A site built from helix surfaces and loops poses a mixed chemical problem: a binder must cover exposed nonpolar groups while accommodating the charges and backbone polar groups beside them. Here the site belongs to a bacterial dTTP/UTP pyrophosphatase, and the binder is a 66-residue helical minibinder.

Target sequence: MTKPIILASASPRRKELLSQLGYRFTVKATNVEERREPHESADEYVARLSKDKAQAALDLEPSAIVIGSDTVVVCEQQVLEKPHDLEHARQMLQMLSGREHQVMTAVTVASQERHETVVVSTSVWFKTLSDKEIEQYWQTGEPCDKAGSYGIQGIGGRFVTRIEGSYHAVVGLPLFETDQLLQKFL

Starting binder: HNYLPEEKRSKFLVKFVRAINKFRDEYPEEYYEELREFFYELIDEYLGEDPEYYELLRNIVARLLQ

A model of the two together, with the target as the first chain:
């Protein structure tokens, strides 16, 4: 019998993306602390969170293959978080306006015997955003649960002029890299 | 009448949207109509004092649970 696959993420986007690869799996999200440590670079941070999420799911289901993942938005060496209110979202969107930023997604696939982690970095360019556009976007509700206050797959996709890297990593799960990792475990 | 300053309304909106998304993620799509009705009732009972804010919240529910 093959080991069950568990996605350790509540993200509907990651669930949809993993489903596109044709794997059967269940979802078992766990709470891990998402706080950047001193001296931790953005890629180290996102990798650690993906490992922590995978390990937490593996602790609950030791016989499974687990997938942990995390995504951060980085602009001018700052990790952009989910907004707390409109002013916070405005500040982040103003920072992204007319600039390149990085979206880094880490994926960890683990079992009791093996742990593998990759970090995928994608460059994303925004058009210049007006204050009116930012206000209208806020009123959709879409930015409220998104790092950097935008989602590329939704309404916020209209702000993106170019990407260089993996579109699916920006959405939340790099399809190529995830499939490559899973093949090592199946 | 205008009982919530803009700062508090935007902070509430964050929590409101995150709650909708949490329920949406926990329930299959066939329950979305029932979830919409649940959130509409909450808006009607507890938040109906500002017409613009009321409409904003209803529009968000409709969009997120479509």

Binder helix 1 runs past target L86, W138, C144 and D145, while helix 3 meets target Q139 and T140. Every structure and binding outcome here is computed, not measured. Each mutant carries two binder edits and is compared with the parent, the best design so far. Edits carry forward only when a mutant becomes the parent.

We begin with K11A and L13F. K11 rests on target D85, and L13 on target W138 and C144. The predicted verdict is improved binding, and this mutant becomes the parent. A11 only grazes the target, while F13 keeps leucine's partners and adds target G141. The ring plausibly covers this patch more fully, though either edit could contribute.

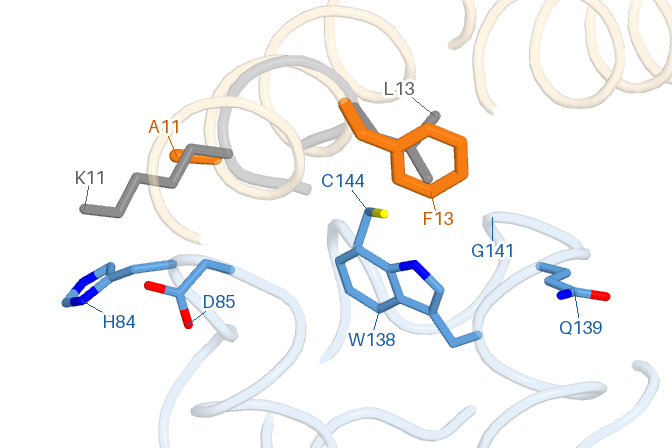
L13F and K11A near target D85, W138, G141 and C144, with old side chains gray, new ones orange and target residues blue. Dashes in these pictures mark polar contacts in a single prediction; only those that persist from model to model count as bonds in the text.

F12Y and L47F alter residues with no steady target contact. Next to the parent, this mutant is predicted to bind better, so both edits stay. Neither new residue engages the target, and the contacts do not explain the gain.

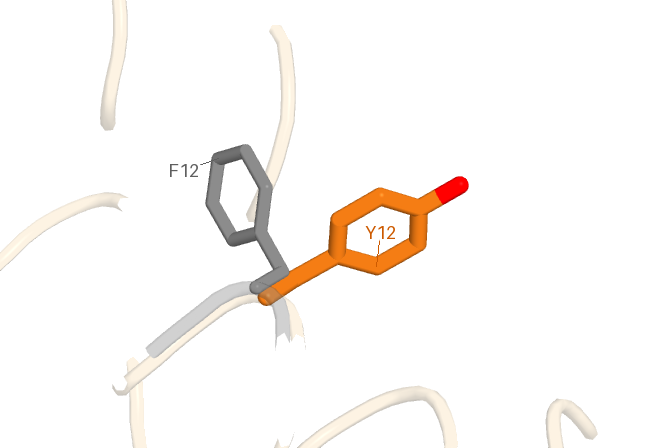
F12Y, with no target residue near enough to draw.

N21Q changes a hydrogen-bond partner of target D145, and Y53F a ring that brushes target L86 and W138. The modelled complex is likely far looser than the parent's. Q21 touches D145 without bonding, F53 has no steady contact, and binder R63 loses its bond to the target T140 backbone. Glutamine may be too long to align its amide.

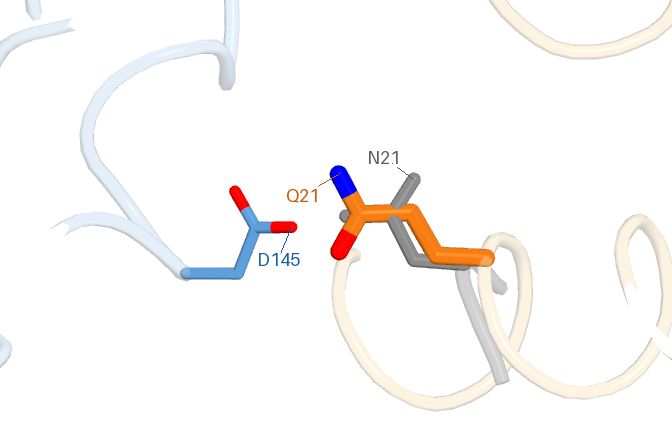
N21Q beside target D145.

F13W and V14F enlarge two residues lying against target W138 and C144. Predicted engagement fades sharply. No reliable pose emerges, so crowding of this patch is only a guess.

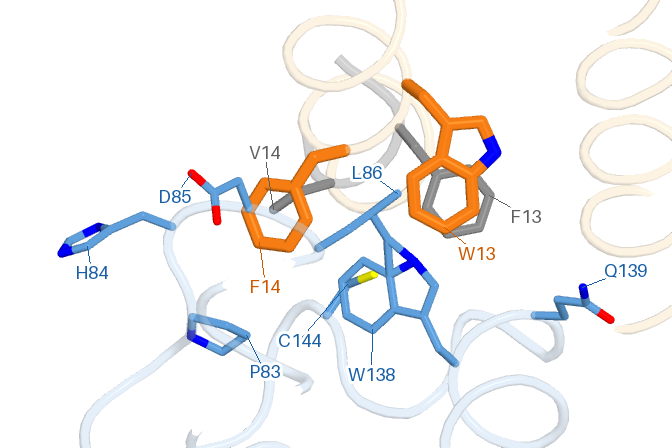
F13W and V14F near target H84, W138 and C144.

Now take R18D and D25V. R18 hydrogen-bonds to the backbone of target P83 and C144, and D25 touches target P12. Modelling suggests much poorer binding. D18 merely skims target K82, and although V25 adds contacts with target A10, K15 and V27, the pose shifts and binder S10 leaves target L86 and W138. A likely factor is that aspartate lacks arginine's reach and donor groups.

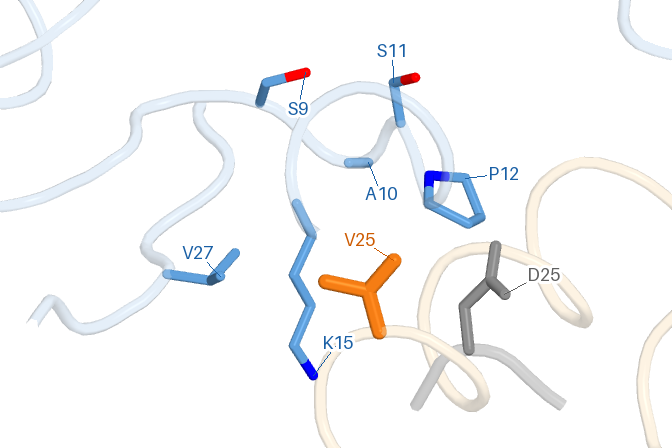
D25V among target A10, P12, K15 and V27.

F13I replaces the ring over target W138, G141 and C144, while L56N changes a neighbor of target Q139. The prediction flags a possible affinity loss. N56 still meets Q139, but I13 retains only W138, suggesting that the smaller, branched side chain covers too little.

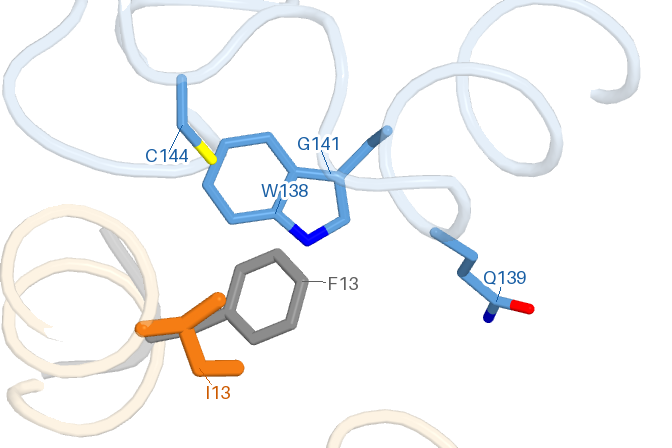
F13I near target W138, G141 and C144.

Consider S10N with R24M. S10 nestles among target D85, L86 and W138 and hydrogen-bonds to the L86 backbone, whereas R24 hardly reaches target P12. The computed verdict is greatly reduced binding. The binder cannot be placed with confidence; perhaps asparagine is too large for serine's niche.

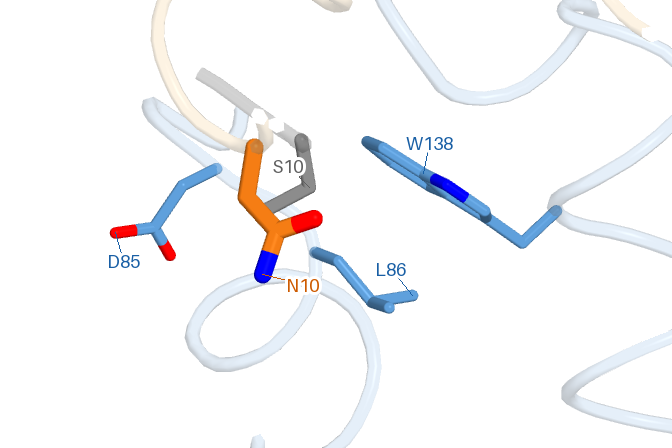
S10N beside target D85, L86 and W138.

F13Y adds a hydroxyl to the ring on target W138, and N21D puts a charge on the partner of target D145. Against the parent, this mutant is expected to bind far worse. Y13 bonds to the backbone of target W138, Q139 and G141, but D21 sits near the like charge of D145. Repulsion may outweigh the new hydrogen bonds, which must also pay for displacing water.

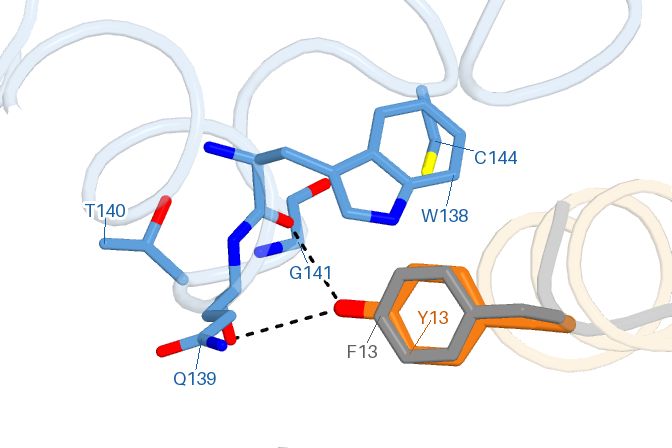
F13Y near target W138, Q139, G141 and C144.

L4V changes a loop residue with no steady target contact, and S10E the serine bonded to target L86. The predicted complex is likely much looser. E10 loses that bond and lies against acidic target D85, while binder F13 slips off target G141. Both length and charge probably count against glutamate.

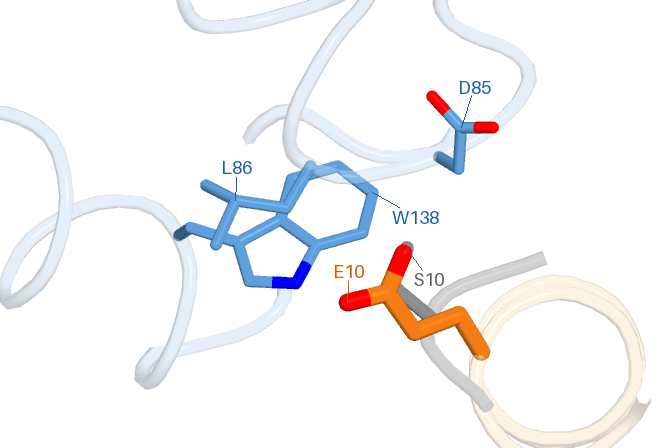
S10E beside target D85, L86 and W138.

In the mutant with E7G and Y53F, the old glutamate has no steady partner and the tyrosine skirts target L86 and W138. Modelled engagement likely fades. Neither replacement holds a contact, though binder F13 gains target Q139. Glycine may destabilize helix 1, or the tyrosine hydroxyl may matter; the contacts cannot decide.

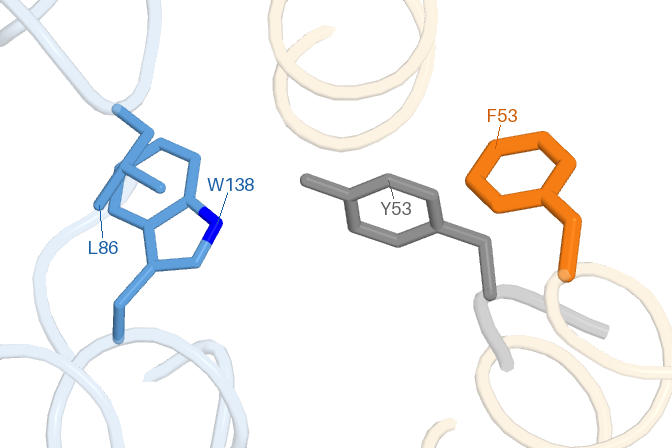
Y53F near target L86 and W138.

S10P replaces the serine at target L86, and D25E lengthens the acid on target P12. The calculation suggests far poorer binding. E25 stays on P12, but P10 makes no steady contact and binder F13 loses target G141. Proline lacks a hydrogen-bond donor and can distort helices, making it the likelier cause.

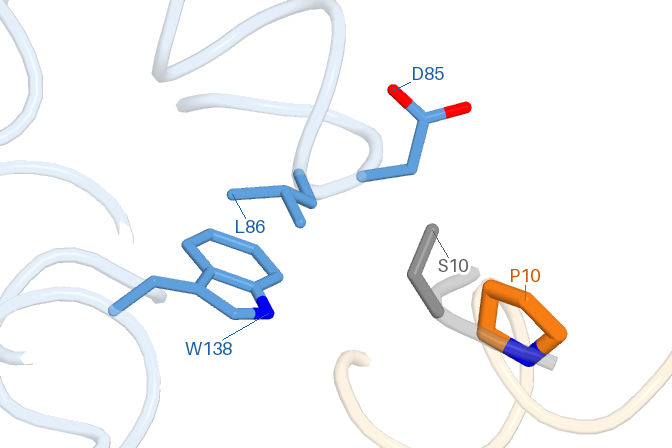
S10P beside target D85, L86 and W138.

E6I alters a residue without a steady partner, and Y53K the ring bordering target L86 and W138. The prediction flags a possible large loss of affinity. With no dependable pose, contacts offer no explanation, though lysine may be a poor substitute for an aromatic ring beside nonpolar groups.

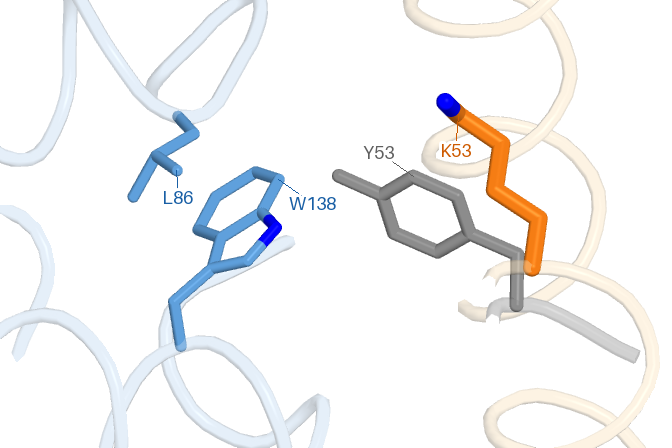
Y53K near target L86 and W138.

N21H and R24K change the amide bonded to target D145 and the arginine grazing target P12. The predicted verdict is much weaker binding. H21 touches D145 but bonds to the target G141 backbone instead, K24 has no steady contact, and binder S10 loses target L86 and W138. The bulkier ring may displace helix 1.

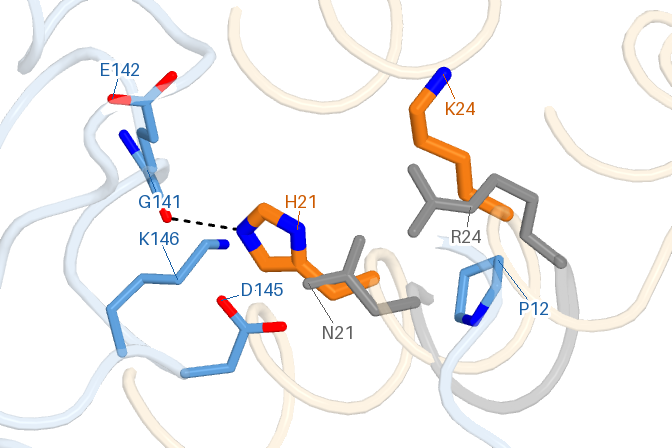
N21H and R24K near target P12, G141 and D145.

V17W enlarges a residue seated on target G141 and C144, and Y53W one lightly touching target L86 and W138. Next to the parent, this mutant is predicted to bind far worse. Its placement is uncertain, but a close approach to glycine plausibly leaves no room for tryptophan at position 17.

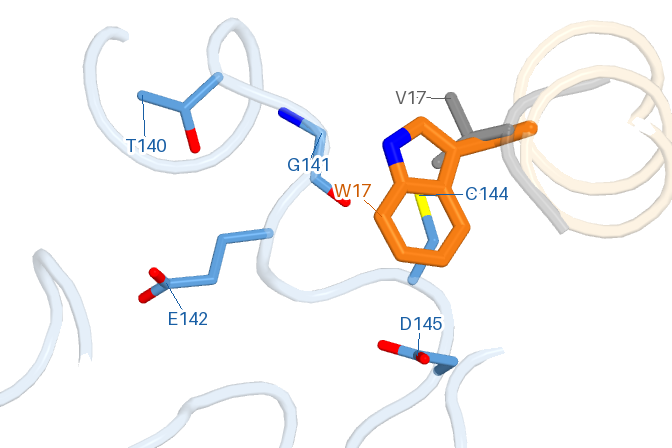
V17W near target G141, C144 and D145.

Next come L56S and L64K. L56 leans on target Q139, while L64 has no steady partner. The modelled complex is likely tighter, and this mutant becomes the parent. S56 hydrogen-bonds to Q139, binder F13 and E52 also reach that glutamine, and binder Y53 bonds to target W138. A small polar residue may let helix 3 settle closer, although K64, still without a contact, could help indirectly.

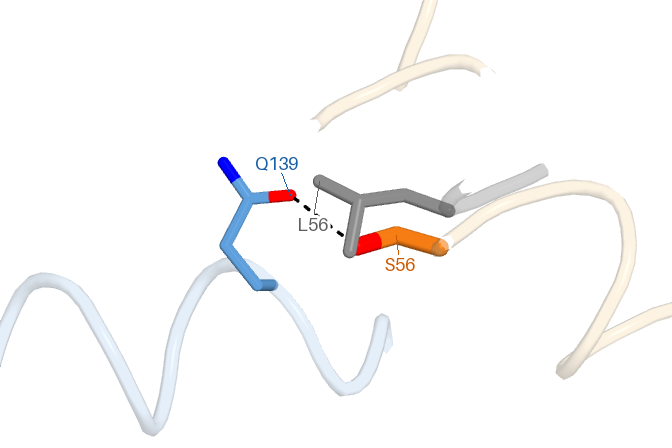
L56S beside target Q139.

S10M changes the serine bonded to target L86, and E52H the glutamate now touching target Q139. Computed engagement likely falls steeply. No trustworthy pose results, but methionine's bulk and lack of a hydroxyl fit the earlier pattern at position 10.

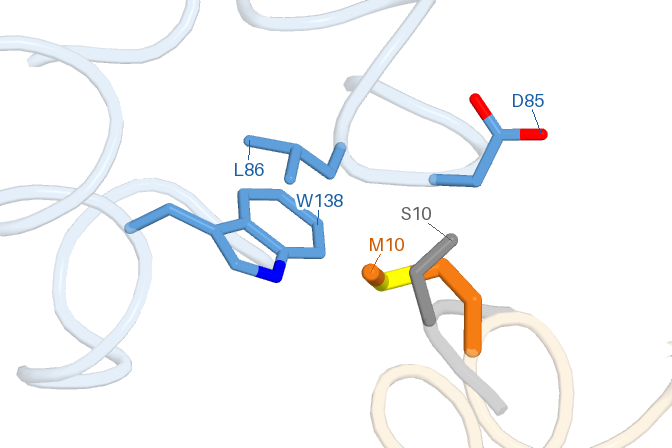
S10M beside target D85, L86 and W138.

R24L and D25E alter two neighbors of target P12, which the arginine brushes and the aspartate rests against. Modelling suggests poorer binding. L24 has no steady contact, and E25 meets target A10 instead. Losing P12 may matter, but E25 keeps that contact in an earlier mutant, so length alone is not a clear explanation.

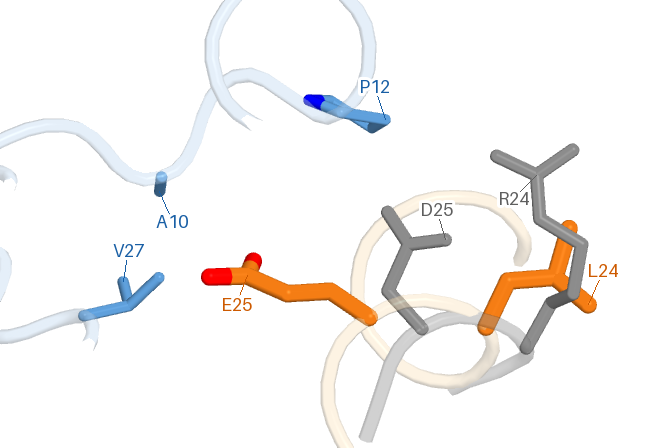
R24L and D25E near target A10, P12 and V27.

S10W and R63H replace residues that bond to the target backbone at L86 and T140, respectively. The prediction flags a possible large drop in affinity. The pose is unresolved; tryptophan may overfill serine's niche, and histidine may fall short of T140.

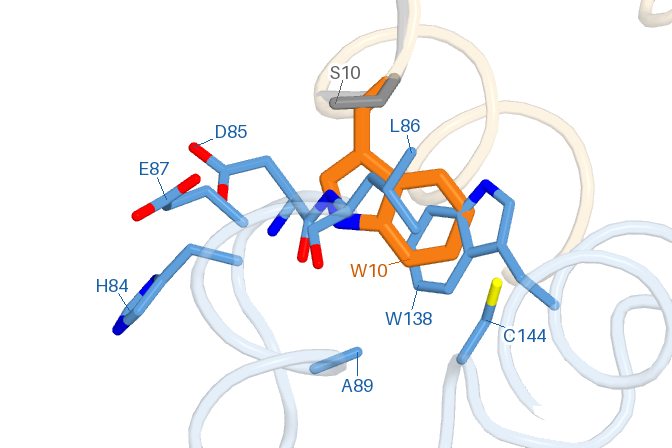
S10W, laid onto the parent's pose, near target D85, L86 and W138.

The best design overall carries K11A, F12Y, L13F, L47F, L56S and L64K, and is predicted to bind far better than the start.

Final binder: HNYLPEEKRSAYFVKFVRAINKFRDEYPEEYYEELREFFYELIDEYFGEDPEYYESLRNIVARKLQ

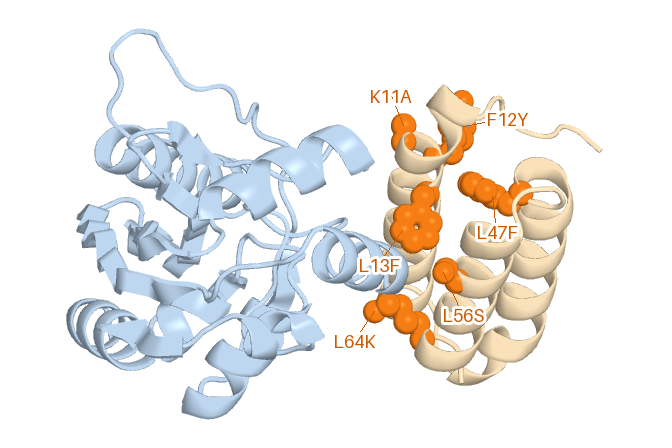
The final complex, with the target pale blue, the binder pale orange and side chains changed from the start as orange spheres.

What does this target want? On binder helix 1, the predictions favor a small hydrogen-bonding serine at 10 for the target L86 backbone, then phenylalanine at 13 and compact valines at 14 and 17 over the target's W138, G141 and C144 patch. They also favor a long donor, arginine, at 18 for the target P83 and C144 backbone, and a short neutral amide at 21 for target D145, with binder D25 resting on target P12. On helix 3, they favor tyrosine at 53 and serine at 56 for bonds to target W138 and Q139, with binder I60 and R63 retained against target T140.

Because the edits come in pairs, each preference is an inference. The predictions argue against bulk or proline at 10, larger residues at 13, 14 and 17, acids facing target D85 or D145, and new contacts bought at the cost of existing backbone hydrogen bonds.